# A minibinder against a Pseudomonas PemK/MazF family toxin

The starting design was a 64-residue minibinder that laid its second helix and first strand against a Pseudomonas PemK/MazF family toxin, part of a type II toxin-antitoxin system. All structures and binding effects described here were computed, not measured.

Target: MPLRYQPKEGSVLICDFRGYEIPEMVKVRPVVVIRKHRTNSLLVTVVPLSTTASDCMLGHHLELASHLQGASPTCWAKCDMIATVSLSRLDRIKSRDRQGKRIYLISHLATDEFHAIKTAVRRALGL

Starting design: MRLSEVLKMLAGDPEIREEVLQQILQAKEDEDPGEEDQYVLVLYDANGNPERIITFTASPADLQ

Predicted starting complex, target first:
């Protein structure tokens, strides 16, 4: 269900990008929270994560450690697909064990990863 | 690991500690509120390598 709290910067969560138009991101994807909105606590700025490598030569995608329960050894932050979204699009990362019991995964970027992602975003935006 | 031990361990990381508390509280809003849920908390060192993986169980009632 949608988040009922404003997540911390660096948090890894799930985002539903329904209502966007192809070729924008339109899938349910993991994201990292880059920035809390300063005047509206229902908004955050996120960068989507992917398990598919990018061949972008301009460095718009940043390779990170695996933040997705080890389902992939690495993931990439798609820094050029940055978006400001409402908390209603966000949810916790959920799975279930073999007995059907609910498991929540709580993951954050490491400090160096968070600094690197902000630099990559700045580069992707030409700032 | 017990929730109280997890929260003490996180005393030096107040943003992560708050995220843990908020996710536990939000479980009240789930469609099928269980008595307890399992949590996996992954902590990384400055280089992005997993330093700790912490598994614990908690429910919103644990925070009263």
């Amino acid at each position: 269900m949608p988040l009922r709290y404003q997540p911390k910067e660096g948090s890894v969560l799930i985002c539903d990008f329904r209502g966007y138009e192809i070729p924008e991101m339109v899938k349910v994807r993991p994201v990292v929270v880059i920035r809390k909105h300063r005047t509206n606590s229902l908004l955050v700025t996120v960068v989507p994560l992917s398990t598919t490598a990018s061949d972008c030569m301009l460095g718009h995608h940043l390779e990170l450690a695996s933040h997705l329960q080890g389902a992939s050894p690495t993931c990439w932050a798609k820094c050029d697909m940055i978006a400001t979204v409402s908390l209603s699009r966000l949810d916790r990362i959920k799975s279930r064990d073999r007995q059907g019991k609910r498991i929540y995964l709580i993951s954050h970027l490491a400090t160096d990863e968070f600094h690197a992602i902000k630099t990559a975003v700045r580069r992707a935006l030409g700032l | 690991m017990r929730l109280s031990e997890v929260l003490k361990m996180l005393a030096g990381d107040p943003e992560i500690r708050e995220e843990v508390l908020q996710q536990i509280l939000q479980a009240k809003e789930d469609e099928d509120p269980g008595e307890e849920d399992q949590y996996v908390l992954v902590l990384y060192d400055a280089n992005g390598n997993p330093e700790r993986i912490i598994t614990f169980t908690a429910s919103p009632a644990d925070l009263q």

The binder's strand paired backbone to backbone with the target's Arg102, Tyr104 and Ile106. Its helix covered the target's Tyr5 and Ile106, while its Asp30 and Asp37 formed salt bridges with target arginines. Each step mutated the reference, meaning the best design so far.

## Glutamine 26 to lysine, glutamate 36 to phenylalanine

Predicted affinity fell sharply, and the complex could not be modelled reliably. The binder's Gln26 had hydrogen-bonded to the backbone of target Pro2 and Arg4, whereas its loop residue Glu36 had only grazed the surface. Lysine may have lost those bonds while bringing positive charge near two target arginines.

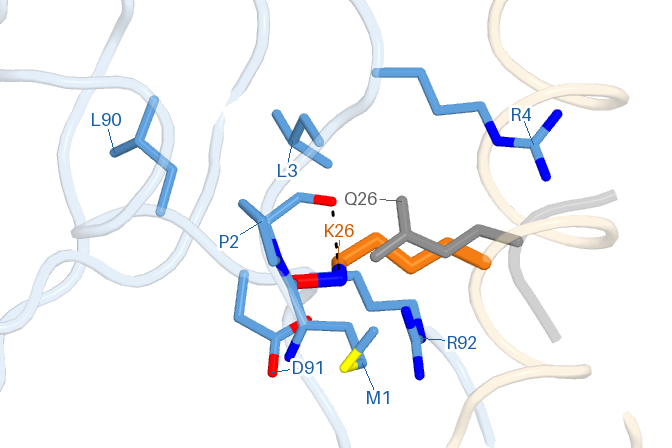
Glutamine 26 to lysine near target Pro2, Arg4 and Arg92, with the old side chain gray, the new orange and target residues blue. The close-ups each come from a single predicted structure, whose polar contacts are dashed; a bond that most other predictions lack is treated as absent in the text.

## Glutamate 15 to glutamine, leucine 41 to proline

This pair scored far below the reference, with no dependable placement. The binder's Glu15 had rested on target Lys8, and its Leu41 on target Ile106. Proline lacks a backbone amide hydrogen and fits strands poorly, so it plausibly disrupted the pairing.

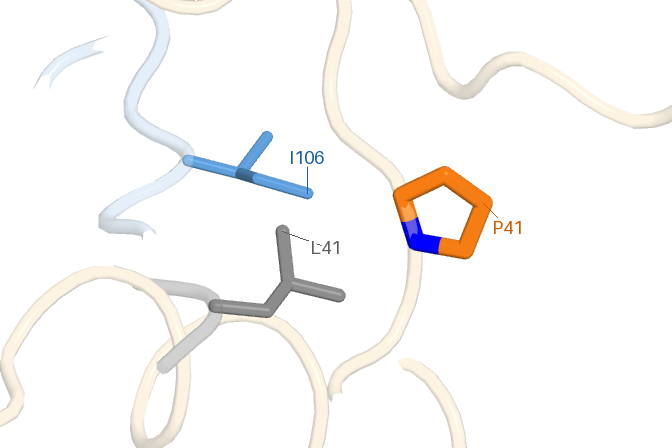
Leucine 41 to proline beside target Ile106, overlaid on the earlier pose.

## Glutamate 19 to alanine, aspartate 30 to arginine, aspartate 37 to proline, asparagine 47 to leucine

Predicted binding was much weaker, and the binder's position became uncertain. Three of its acids disappeared together: Glu19, which had hydrogen-bonded to target Tyr5, and both aspartates that had paired with target Arg102. The new arginine may also have repelled that basic patch.

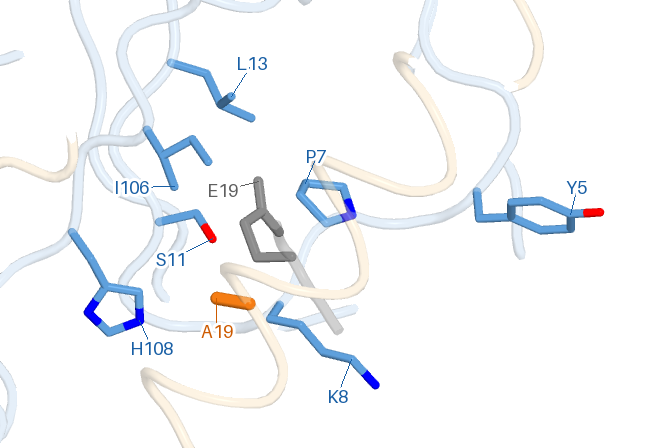
Glutamate 19 to alanine near target Tyr5, Ser11 and His108.

## Aspartate 30 to valine, glutamate 31 to aspartate

Predicted affinity decreased. The binder's Val30 touched only target Met1, while its Asp31, in the adjoining loop, took over bonds to target Arg92 and Tyr104. The compensation appeared incomplete, since target Arg102 lost its salt bridges to binder positions 30 and 37.

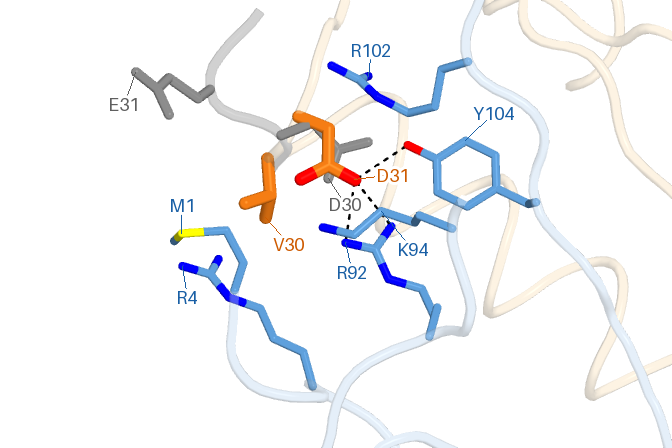
Aspartate 30 to valine and glutamate 31 to aspartate near target Met1, Arg92 and Arg102.

## Tyrosine 44 to phenylalanine, asparagine 47 to histidine

Predicted affinity rose, and this design became the reference. Without its hydroxyl, the ring at binder strand position 44 gave up hydrogen bonds to target Ser66 and His67 but packed against both and Ala65. In the following loop, the binder's His47 hydrogen-bonded to target Asp112, which asparagine had scarcely reached, and its Ala46 gained a backbone bond to the same residue. Either mutation could have supplied the benefit.

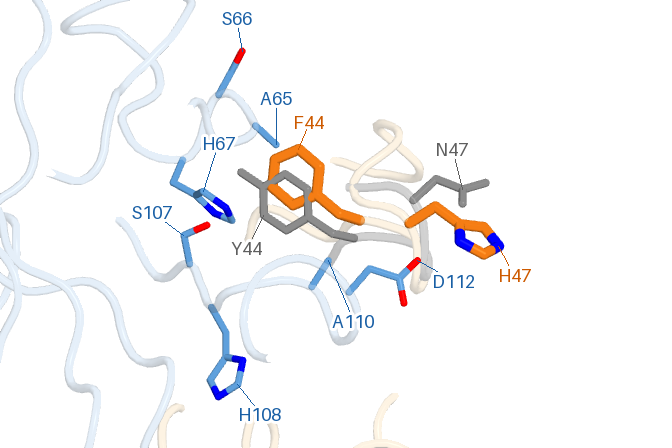
Tyrosine 44 to phenylalanine and asparagine 47 to histidine near target His67 and Asp112.

## Glutamate 18 to arginine, aspartate 37 to leucine, glutamine 38 to methionine, phenylalanine 44 to arginine

The variant was expected to be a weaker binder. Its Arg18 lost contact with the like-charged target Lys8, and its Leu37 could not keep the salt bridge to target Arg102, although its Met38 preserved the strand pairing. The binder's Arg44 hydrogen-bonded to target Ser66 and Ser107, but these added polar contacts apparently did not offset the losses.

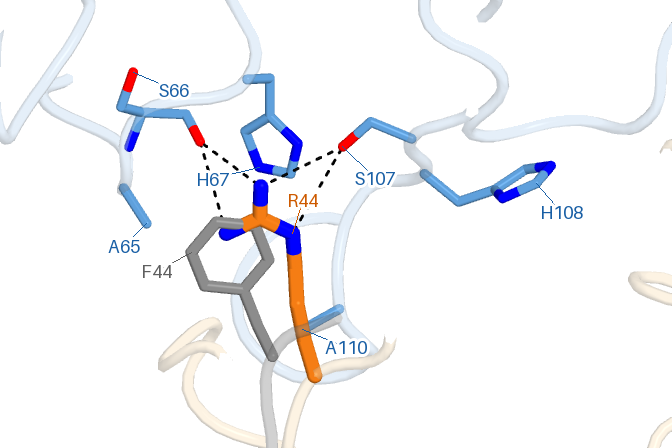
Phenylalanine 44 to arginine among target Ser66, His67 and Ser107.

## Glutamate 18 to phenylalanine, glutamate 29 to arginine, valine 40 to alanine, phenylalanine 44 to isoleucine

Predicted affinity fell steeply, leaving no trustworthy model of the complex. The binder's Glu29 had formed a salt bridge with target Arg4, so reversing its charge probably hurt. Shrinking its Val40 and Phe44 may also have thinned the packing on target Leu105 and His67.

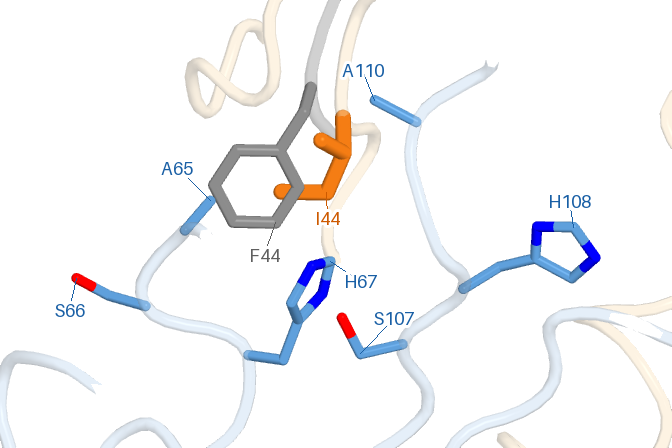
Phenylalanine 44 to isoleucine near target Ala65 and His67, overlaid on the earlier pose.

## Glutamate 18 to arginine, phenylalanine 44 to isoleucine

These mutations scored far below the reference. The binder's Ile44 packed on target Leu109 and Ala110 instead of the patch around His67, and the nearby binder loop lost its bonds to target Asp112. A branched side chain may have supported that loop less well than a flat ring, though the binder's Arg18 also let go of target Lys8.

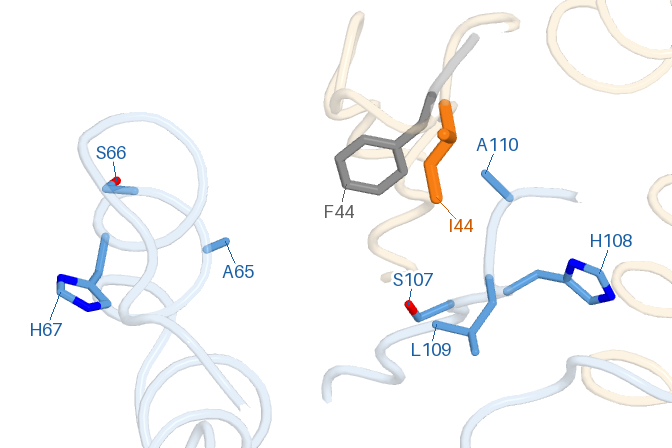
Phenylalanine 44 to isoleucine with target His67, Leu109 and Ala110.

## Histidine 47 to leucine, glycine 48 to methionine

Predicted binding weakened greatly, and no convincing arrangement emerged. Leucine could not reproduce the side-chain hydrogen bond from binder His47 to target Asp112. Replacing glycine may additionally have strained the binder's loop, since glycine tolerates backbone angles that other residues resist.

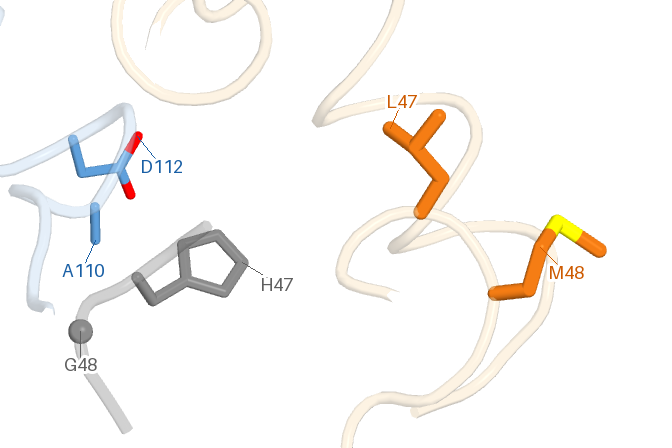
Histidine 47 to leucine and glycine 48 to methionine near target Ala110 and Asp112, overlaid on the earlier pose.

## Glutamate 18 to arginine, leucine 41 to phenylalanine, phenylalanine 44 to glutamine, alanine 46 to lysine

A large decrease in predicted affinity followed. The binder's Phe41 still lay on target Ile106, but its Gln44 traded the ring's packing for a hydrogen bond to the backbone of target His108. Its Arg18 and Lys46 made no lasting contacts. As in the isoleucine model, losing the ring coincided with losing the backbone bond to target Asp112.

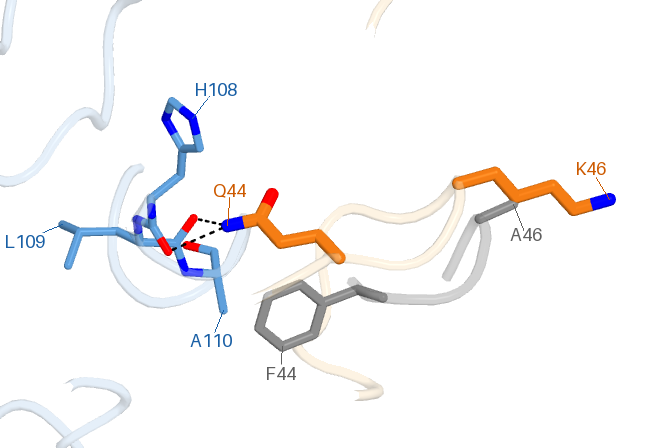
Phenylalanine 44 to glutamine and alanine 46 to lysine near target His108 and Ala110, with the old binder overlaid on the new pose.

## Isoleucine 16 to phenylalanine, glutamine 38 to isoleucine

This design was expected to be a much weaker binder and could not be placed with confidence. The binder's Ile16 had leaned on target His108, and its Gln38 on target Ile103. A bulkier ring might have crowded the helix, but the old contacts offered no clear explanation.

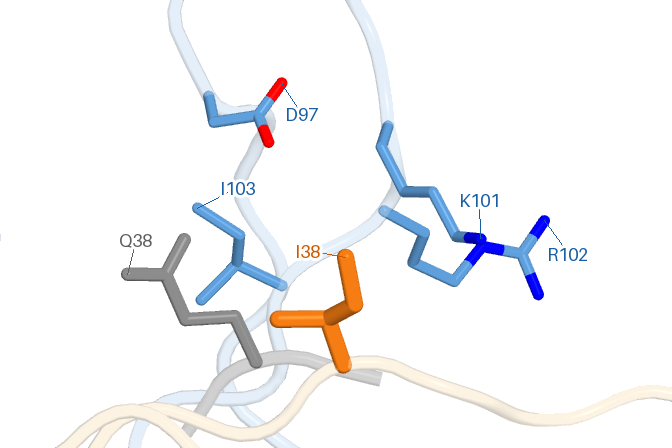
Glutamine 38 to isoleucine near target Arg102 and Ile103.

## Isoleucine 16 to glutamate, glutamine 23 to lysine

Predicted affinity decreased drastically, with the binding geometry unresolved. Both mutations put charges into the helix's packing face. Glutamate replaced a hydrophobic contact with target His108, while lysine replaced a neutral neighbour of target Arg92, possibly introducing repulsion.

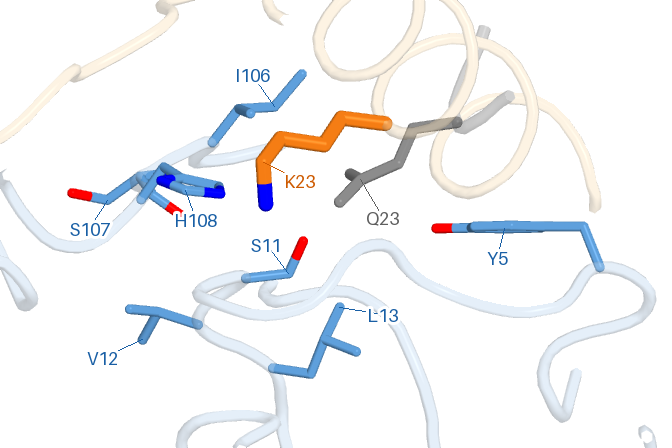
Glutamine 23 to lysine near target Tyr5 and Ile106, overlaid on the earlier pose.

## Glutamate 19 to lysine, glutamine 23 to arginine, glutamate 29 to lysine, tyrosine 39 to phenylalanine

The combination scored far below the reference and yielded no reliable complex. The binder's Glu19 had hydrogen-bonded to target Tyr5, Ser11 and the Lys8 backbone, and its Glu29 had paired with target Arg4. Three new positive side chains facing a basic surface seemed a likelier cause than the hydroxyl removed from the strand.

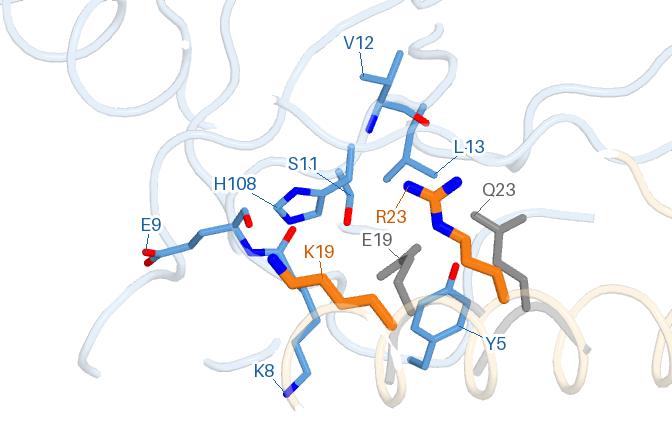
Glutamine 23 to arginine and glutamate 19 to lysine near target Tyr5, Lys8 and Ser11, overlaid on the earlier pose.

## Glutamate 29 to methionine, glutamine 38 to tryptophan

Predicted binding was far weaker, and the new contacts could not be established. Methionine removed an acidic partner of target Arg4. Tryptophan may have been too large for the start of the binder's strand, beside target Ile103.

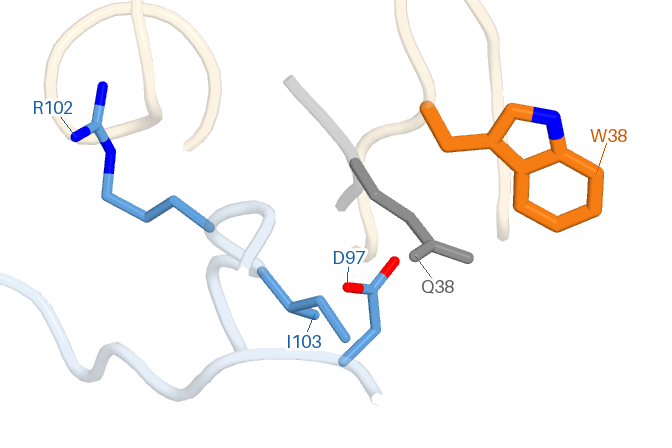
Glutamine 38 to tryptophan near target Asp97 and Ile103, overlaid on the earlier pose.

## Valine 40 to arginine, alanine 46 to lysine

Predicted affinity increased, and both mutations entered the reference. The binder's Arg40 kept its backbone pairing and packed on target Ile103 as well as Leu105, probably through its long aliphatic stem. Its Lys46 made backbone bonds to target Thr111 and Asp112. That same lysine had made no stable contact in the variant lacking Phe44, suggesting that its role depended on its surroundings.

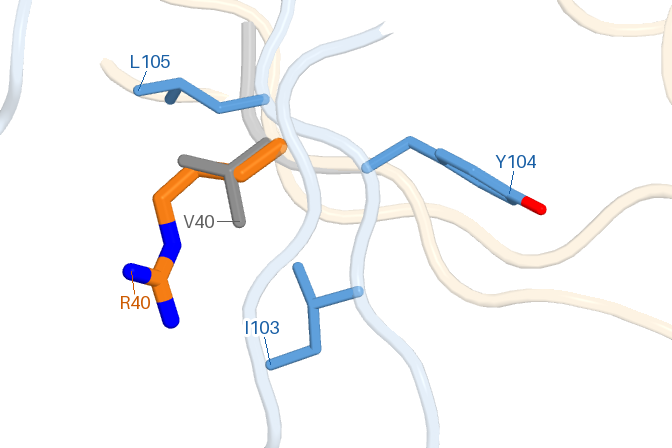
Valine 40 to arginine against target Ile103, Tyr104 and Leu105.

## Glutamate 31 to histidine, glutamine 38 to alanine

Predicted affinity was essentially unchanged, so the reference stayed. The binder's Glu31 had merely brushed target Met1, and histidine found no steady partner. Its Ala38 retained both the packing on target Ile103 and the backbone bond to Tyr104, suggesting that glutamine's amide was dispensable.

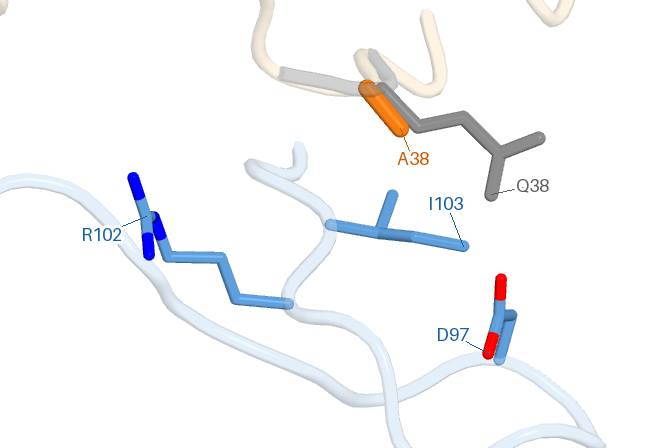
Glutamine 38 to alanine beside target Arg102 and Ile103.

## Glutamine 23 to aspartate, aspartate 30 to isoleucine, glutamine 38 to valine, lysine 46 to tyrosine

Predicted affinity fell a long way. The salt bridge to target Arg92 moved from binder position 30 to Asp23, leaving Ile30 against target Met1. The binder's Val38 and Tyr46 kept backbone bonds, but its Glu19 lost the hydrogen bond to target Tyr5 and its Val20 left target Ile106. Relocating the acid may have unsettled the helix.

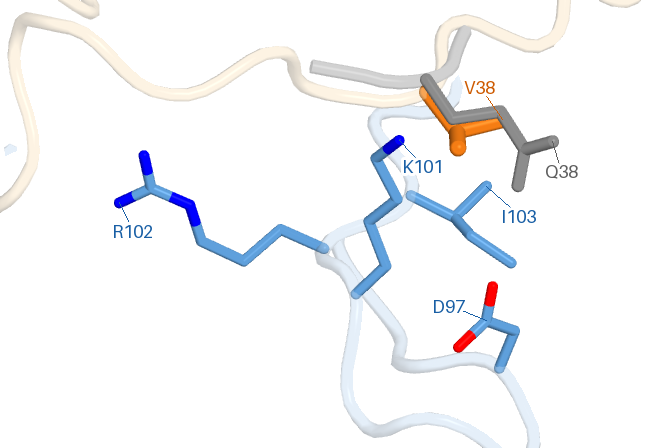
Glutamine 38 to valine near target Lys101, Arg102 and Ile103.

## Glutamate 18 to glutamine, glutamine 22 to leucine, glutamine 23 to methionine, isoleucine 53 to leucine

This variant scored below the reference. Its Leu22 and Met23 both packed on target Tyr5, while its Leu53, on the second strand, stayed peripheral. However, the binder shifted, losing contacts from position 18 to target Lys8 and from Arg40 to target Leu105, along with Glu19's hydrogen bond to target Tyr5. A more hydrophobic helix face apparently did not make up for this.

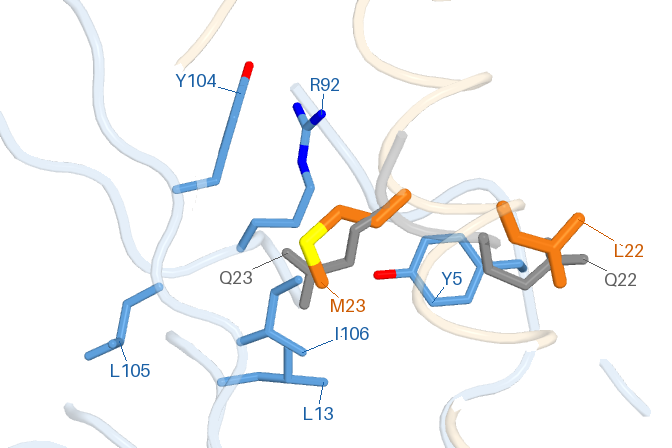
Glutamine 23 to methionine and glutamine 22 to leucine near target Tyr5, Arg92 and Ile106.

## Serine 4 to arginine, isoleucine 24 to valine, aspartate 30 to glutamate, tyrosine 39 to phenylalanine

Predicted binding was stronger, and all four mutations were kept. The binder's Glu30 bridged target Arg4 as well as Arg92 and packed on Met1. Its Phe39 preserved packing on target Tyr104 and Ile106, while its positions 4 and 24 stayed off the interface. Elsewhere, binder Glu19 gained contacts with target Pro7 and Lys8, though binder Asp37 lost its salt bridge. Glutamate's extra reach was a plausible cause, but no variant isolated it.

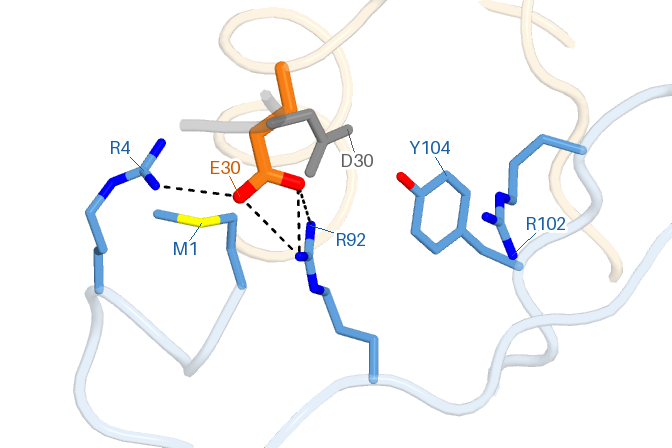
Aspartate 30 to glutamate among target Met1, Arg4 and Arg92.

## The final design and what the target wanted

That last step gave the best design overall, with a confidently modelled interface and predicted binding far stronger than at the start. It carried Arg4, Val24, Glu30, Phe39, Arg40, Phe44, Lys46 and His47.

Final design: MRLREVLKMLAGDPEIREEVLQQVLQAKEEEDPGEEDQFRLVLFDKHGNPERIITFTASPADLQ

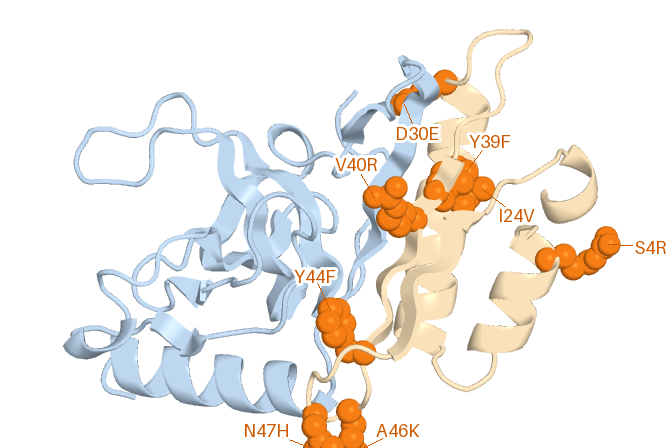
The final complex, with the target pale blue, the binder pale orange and side chains that differ from the start as orange spheres.

The predictions favored an unbroken binder strand whose positions 38, 40 and 42 paired with target Arg102, Tyr104 and Ile106. Along it, they favored a ring at 39 and a hydrophobic residue at 41, and accommodated a long arginine at 40 or a small alanine at 38. Further on, they favored phenylalanine at 44 against target His67, with the backbone of 46 and a histidine at 47 holding target Asp112.

On the binder's helix, they favored hydrophobic residues at 16 and 20, neutral glutamines at 22, 23 and 26, glutamate at 19 for target Tyr5 and Ser11, and acids at 29 and 30 for target Arg4 and Arg92.

Designs were predicted to bind more weakly when they put positive charge on that helix face, removed the acid at 30, placed proline in the strand or lost the ring at 44. Each of these changes came with others, and losing the ring always accompanied losing the binder's Glu18, so they remained patterns to avoid rather than isolated causes.